# Single and double changes in a minibinder against CheD

The target was the bacterial probable chemoreceptor glutamine deamidase CheD.

Target sequence: MTQIVVQVSDARASADKSAAIVTYSLGSCIGAALYDPVAAVGGMLHHQLPSGSLDPEKASRNPCMFADTGLAYVLAEMERLGANRRRIRVRLAGGAAMLDASTSFAIGKRNHAAIRKALFQHGLFVDAEEVGGSVPRTMTLQIANGEVSIRTRGESHGI

Starting binder sequence: MSPLDRHEAEPDALGLFNEYWIAAFYLQPTNPKKAKRIFKAVDEAREDFAKDPSTAEKWLKKLDKILKEN

Every structure and binding effect described here was computed, and none was measured.

1. The first mutant changed the binder's E to L at position 19, in helix 1, and K to H at position 68, in helix 3. The modelled interface deteriorated severely, and the starting design remained the running best. E19 had hydrogen-bonded to target S28, including its backbone, and rested against target M98 and L99, whereas K68 had only grazed target D100. The mutant could not be placed reliably. Leucine cannot make those side-chain hydrogen bonds, so position 19 was the likelier cause, although the changes were not separated.

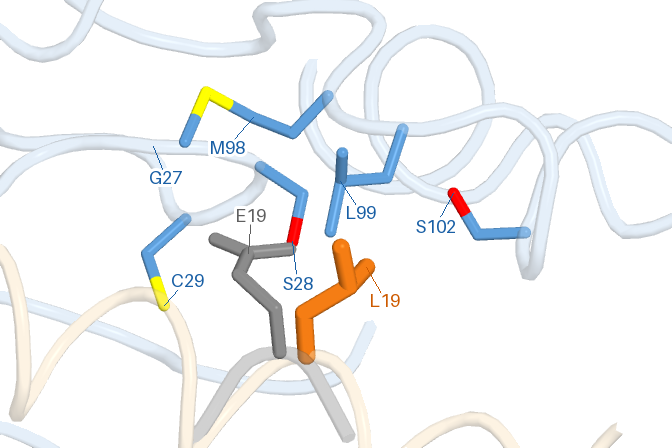
E to L at binder position 19, with the old side chain gray, the new one orange, and target residues including S28, M98 and L99 blue. Throughout, dashed lines are the polar contacts of just the one model drawn; the description keeps to bonds found in a majority of the models.

2. Changing F to Y at position 25 and Y to L at position 26, both in helix 1, was predicted to be harmless but no help, and neither was kept. Y25 stayed against target L49, traded target L54 for K58, and hydrogen-bonded to target D55. L26 retained target F105 and I107 but no longer reached L49 or R110. Gains and losses may have offset each other.

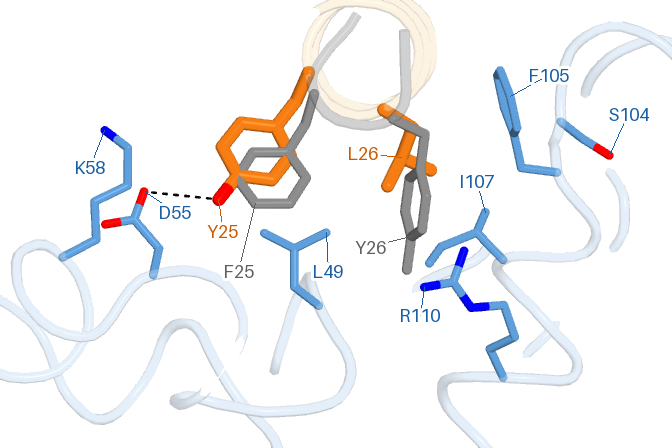
F to Y at position 25 and Y to L at position 26, with target L49, D55, K58, F105, I107 and R110.

3. With E to D at position 8, early in helix 1, the mutant was level with the running best by the score and was set aside. The shorter acid lost the salt bridge and packing with target R151, while binder H7 picked up target M98. That salt bridge therefore appeared dispensable in this setting.

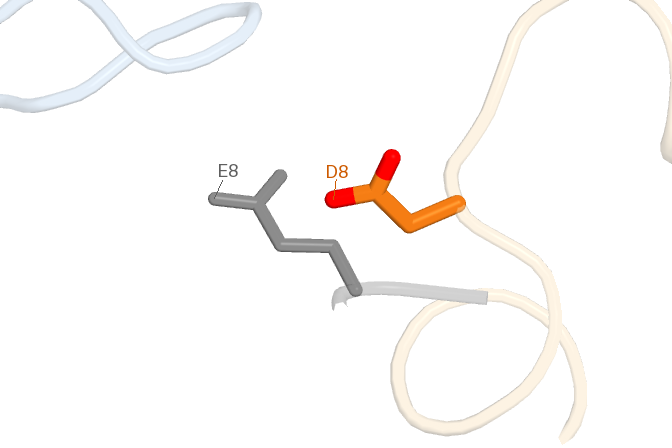
E to D at position 8, with the old binder laid onto the new pose and no target residue near enough to draw.

4. Two helix 1 changes, Y to F at position 20 and Y to V at position 26, were computed to be neutral and were not retained. F20 lay against target L99 just as tyrosine had, suggesting little need for the hydroxyl. V26 gave up target L49 and R110 but held F105 and I107, so a small aliphatic side chain seemed adequate for that hydrophobic patch.

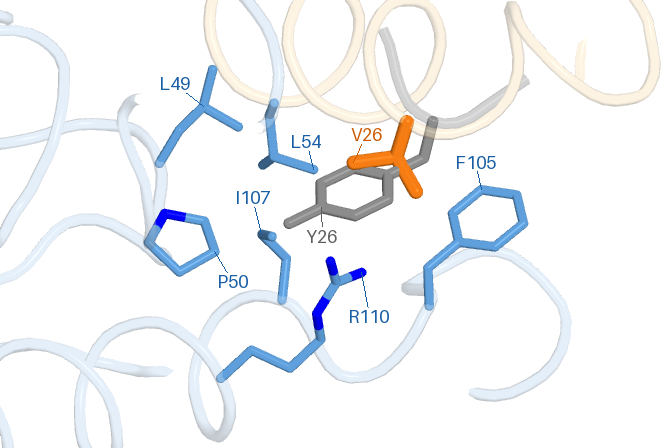
Y to V at position 26, shown with target L49, F105, I107 and R110.

5. The next mutant combined L to H at position 16, in helix 1, with K to M at position 68, in helix 3. The modelled interface was essentially unchanged, and the running best stood. H16 only brushed target M98, as leucine had, and M68 lost the lysine's marginal contact with target D100. Neither position apparently had much to lose.

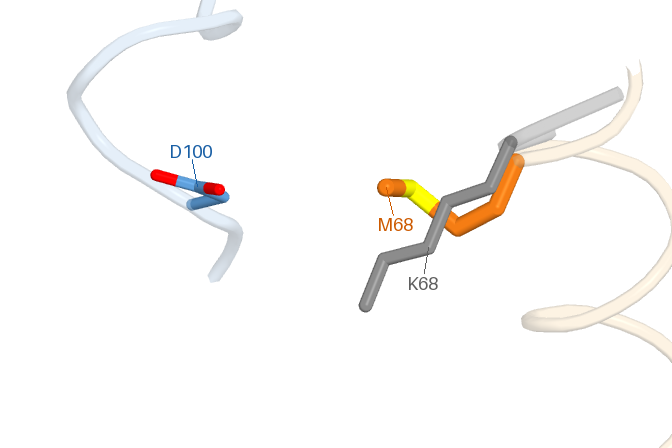
K to M at position 68, shown with target D100.

6. Changing E to R at position 19 alone was computed to be strongly unfavorable, and it was discarded. No dependable pose emerged, so the arginine's contacts could not be read. A longer, positive side chain presumably could not replace a carboxylate accepting hydrogen bonds from the target's S28 loop. This time the loss could be assigned to position 19 itself.

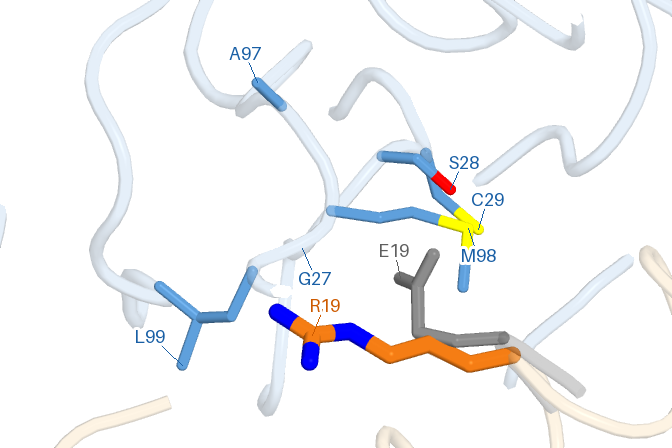
E to R at position 19, with target G27, S28, C29, M98 and L99.

7. A change of A to S at position 23, in helix 1, was predicted to be harmless, without a gain that would carry it forward. Alanine had sat against target F105, whereas serine only skimmed target L99, F105 and I107. A hydroxyl has little to offer such nonpolar neighbors, yet the looser contact carried no evident cost. Binder E8 also lost its salt bridge to target R151.

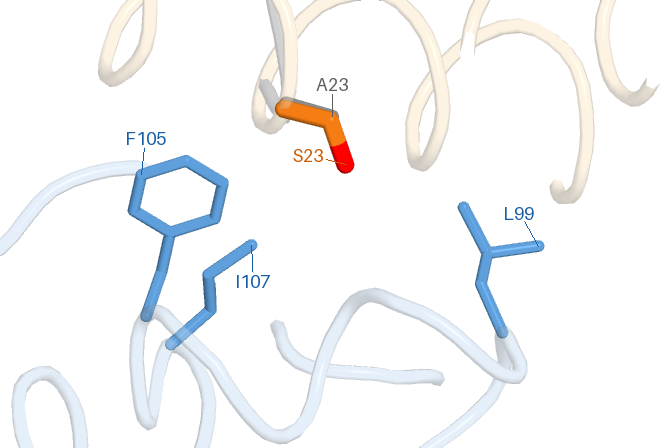
A to S at position 23, among target L99, F105 and I107.

8. The mutant with L to P at position 4 was comparable to the running best by the score and did not replace it. Leucine had made only glancing contact with target R151, and proline made no lasting contact. Elsewhere, binder N18 came against target V8. Proline usually disrupts helices, but was probably tolerated this close to the start of helix 1.

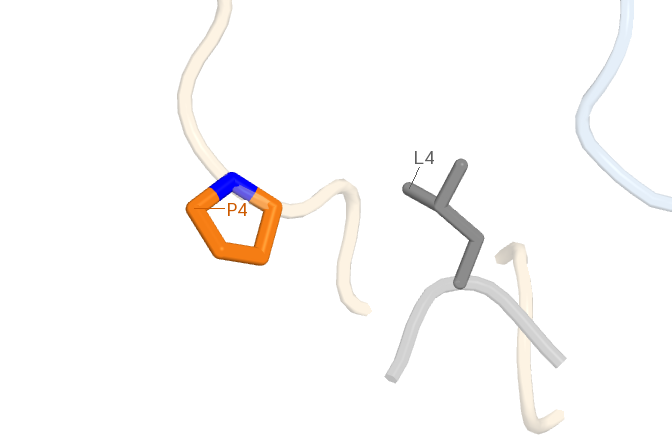
L to P at position 4, with the old binder overlaid on the new pose and no target residue within drawing range.

9. Pairing E to V at position 19 with Y to Q at position 26 was predicted to be very harmful, and both were dropped. The complex had no trustworthy pose. Valine could not reproduce the hydrogen bonds to target S28, and glutamine put a polar amide where a ring had met target F105 and I107. Either change could have contributed.

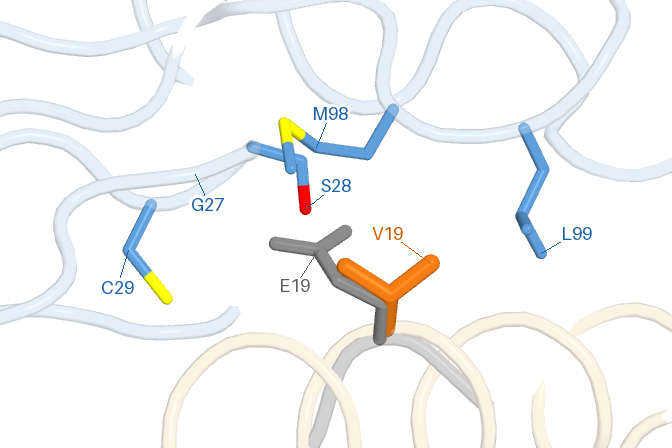
E to V at position 19, with target G27, S28, C29, M98 and L99.

10. With E to D at position 19 and Y to H at position 26, the modelled interface deteriorated, leaving the running best in place. D19 preserved the hydrogen bonds to target S28 but lost M98, and H26 kept only target F105 and I107. Contacts also shifted earlier in helix 1, where binder R6 and H7 engaged target M98 and binder P11 left target Y24 and S25. The shorter acid may have forced the helix to adjust, though the histidine could also have been responsible.

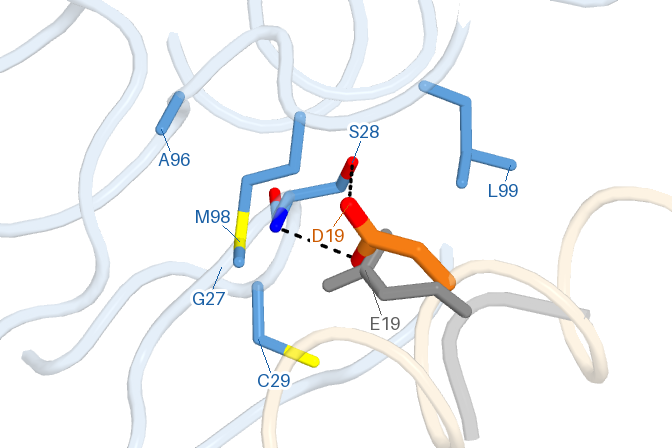
E to D at position 19, beside target S28, C29, M98 and L99.

11. A mutant carrying F to L at position 25 and Y to K at position 26 was far inferior by the score and was abandoned. The two rings had together covered target L49, L54, D55, F105, I107 and R110, and without them the binder's placement was uncertain. Lysine plausibly suited neither the hydrophobic patch nor the positive charge of target R110, while leucine offered less surface than F25. Their separate costs were unresolved.

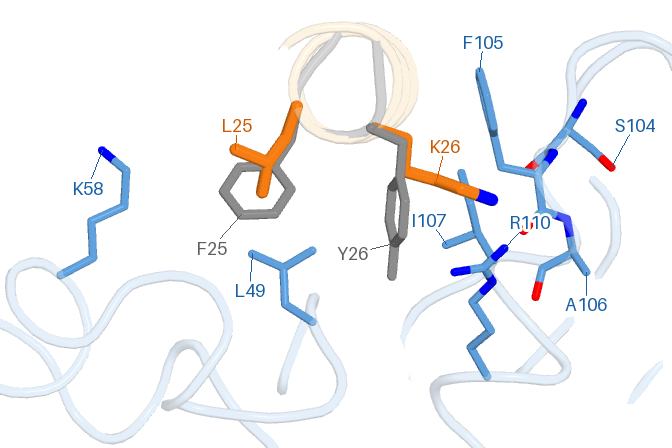
F to L at position 25 and Y to K at position 26, laid onto the earlier design's pose, with target L49, K58, F105, I107 and R110.

12. Changing P to Q at position 11, in helix 1, improved the modelled interface, and this mutant became the running best. Q11 kept proline's packing against target Y24 and its backbone hydrogen bond to target S25. The gains lay nearby, as binder L4 settled against target R151, binder D5 formed a salt bridge with it, and binder E8 reached target Y24. Removing proline's backbone constraint may have let the start of the helix sit more closely on the target.

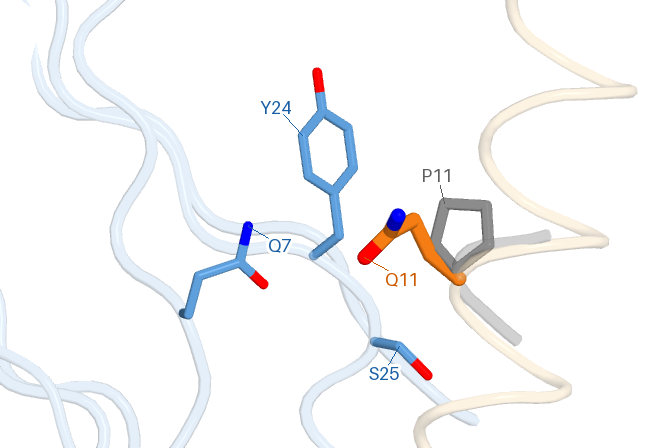
P to Q at position 11, with target Q7, Y24 and S25.

13. On the new running best, I to F at position 22, in helix 1, was computed to be unfavorable and was not kept. The ring maintained isoleucine's contacts with target Q48 and I107 and added C29. However, binder N18 lost its hydrogen bond to target Q48, and binder W21 lost its packing there. The extra bulk seemed to gain its contact at its neighbors' expense.

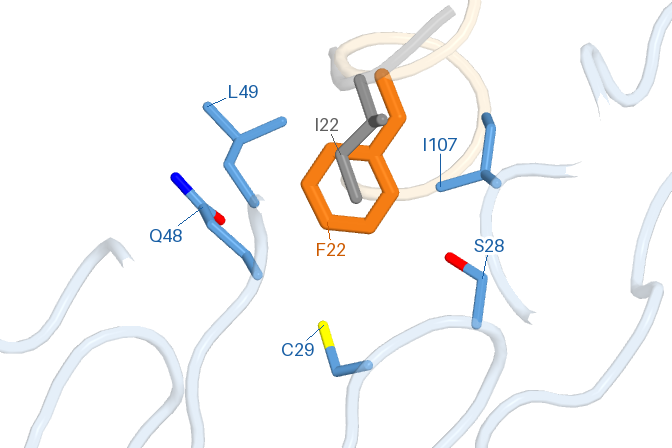
I to F at position 22, among target S28, C29, Q48, L49 and I107.

14. A single change of E to Y at position 19 was predicted to be harmful, so glutamate stayed. Tyrosine lay against target S28, M98, L99 and I107 but made no hydrogen bonds to S28, and binder L16 slipped off target M98. The ring's packing may explain why a defined pose survived, but it apparently could not make up for the carboxylate's polar contacts.

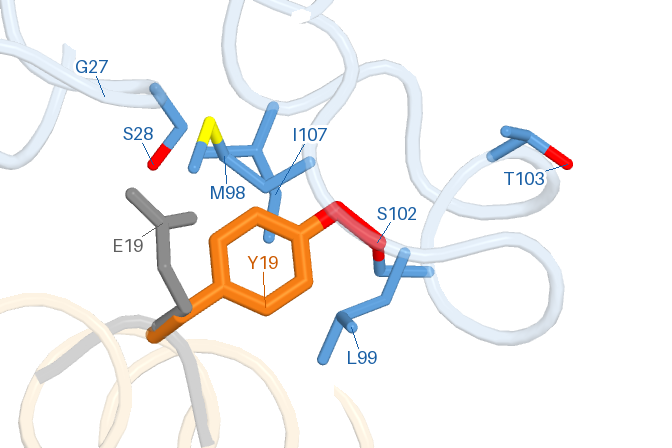
E to Y at position 19, with target S28, M98, L99 and I107.

15. Together, E to K at position 10 and Y to L at position 26, both in helix 1, were computed to be favorable, and both joined Q11 in the running best. Position 10 had no persistent target contact before or after. L26 held target F105 and I107 while releasing L49 and R110, and binder F25 gained target K58. The contacts did not clearly explain the gain. Leucine had been part of a neutral pair in mutant 2, and the charge reversal was never tried alone, so neither could be given the credit.

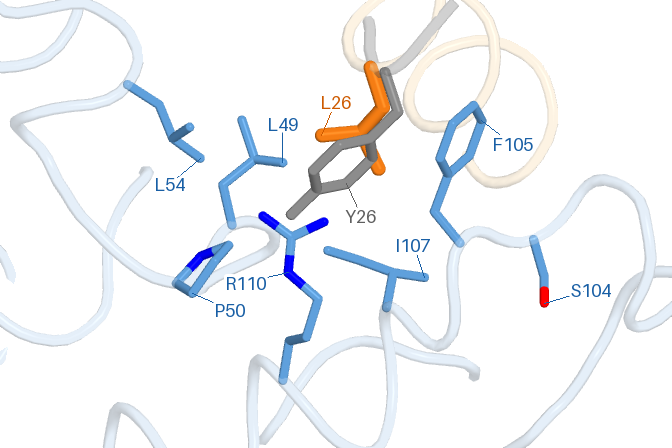
Y to L at position 26, with target L49, L54, F105, I107 and R110.

16. When Y to F at position 20 was combined with L to D at position 26, the modelled interface deteriorated, and the pair was rejected. F20 still met target L99. D26 formed a salt bridge with target R110 but lost F105 and I107, and binder L27 also came away from F105. Since F20 had been tolerated in mutant 4, the likelier cause was the exchange of hydrophobic packing for a charge pair.

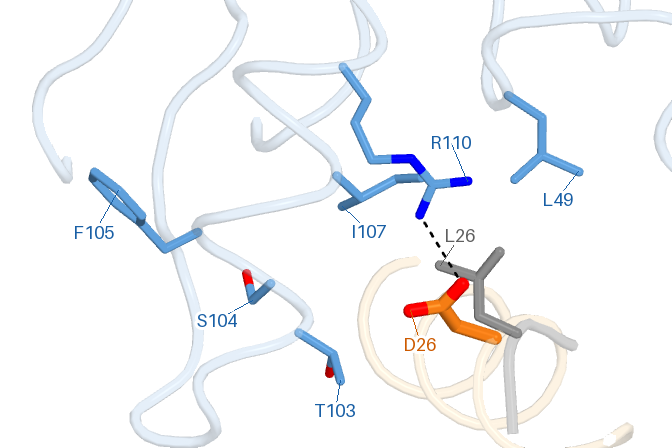
L to D at position 26, shown with target F105, I107 and R110.

17. The mutant with D to S at position 12, in helix 1, and L to F at position 67, in helix 3, was inferior by the score and went no further. D12 had hydrogen-bonded to target S25 and leaned on P136, but serine scarcely reached either. F67 contacted target T103 as leucine had. This pointed toward position 12, without excluding a cost from the larger ring.

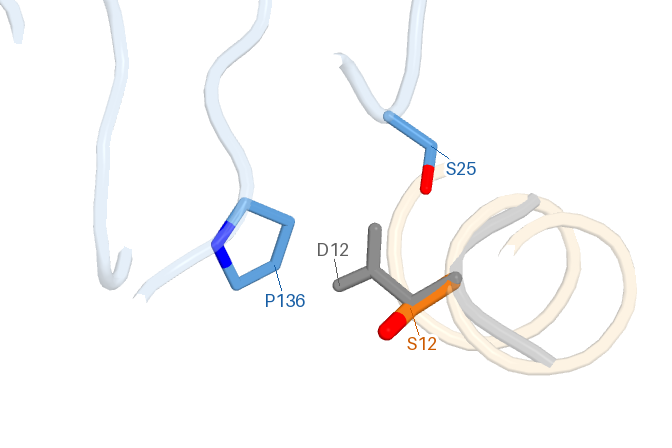
D to S at position 12, with target S25 and P136.

18. Changing Q to M at position 11 and N to T at position 18, both in helix 1, was predicted to be harmless, and the running best stayed as it was. M11 preserved the packing against target Y24 and the backbone hydrogen bond to S25, suggesting that glutamine's amide was not essential. T18 lost the hydrogen bond to target Q48 and only lightly touched it and target V8, at no evident net cost.

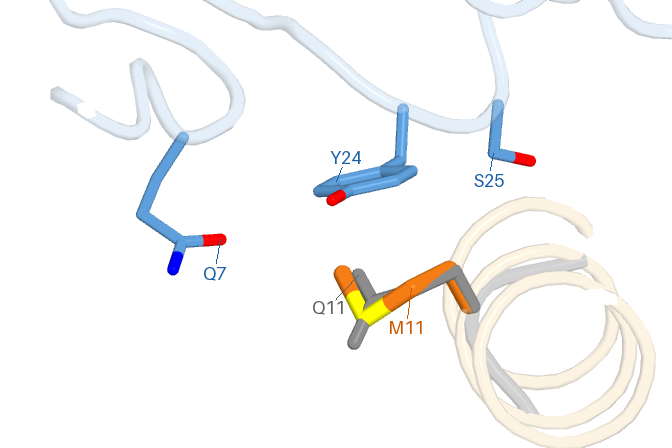
Q to M at position 11, with target Q7, Y24 and S25.

The best design overall was mutant 15, which was far superior to the start by the score and had a confidently predicted interface. It carried E to K at position 10, P to Q at position 11 and Y to L at position 26.

Final binder sequence: MSPLDRHEAKQDALGLFNEYWIAAFLLQPTNPKKAKRIFKAVDEAREDFAKDPSTAEKWLKKLDKILKEN

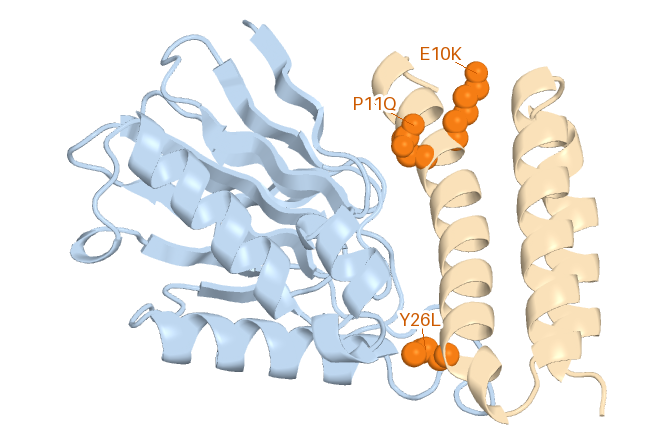
The whole final complex, with the target pale blue, the binder pale orange, and side chains that differ from the start as orange spheres.

The predictions favored a binder that met CheD mainly through helix 1, with L67 and K68 of helix 3 reaching target T103 and D100. The clearest preference was for glutamate at position 19, which hydrogen-bonded to target S28 while lying against M98 and L99. Every mutant that replaced it fared worse, including the one with aspartate, although only arginine and tyrosine were tried alone.

Farther along the helix, the models favored hydrophobic side chains of suitable size. Isoleucine was preferred to phenylalanine at position 22, beside target Q48 and I107, and an aromatic ring at position 25 covered target L49. Leucines at positions 26 and 27 covered target F105. Tyrosine and valine were also accommodated at 26, whereas glutamine, histidine, lysine and aspartate appeared only in unfavorable double mutants and looked best avoided.

Early in the helix, the predictions favored glutamine over proline at position 11, against target Y24, with methionine apparently serving as well. Aspartate at position 12, beside target S25 and P136, was probably worth preserving. Lysine at position 10 belonged to the best design, but its own contribution remained unknown. Throughout, a new contact tended not to pay when it came at the cost of the hydrogen bonds to target S28 or the packing around target Q48 and F105.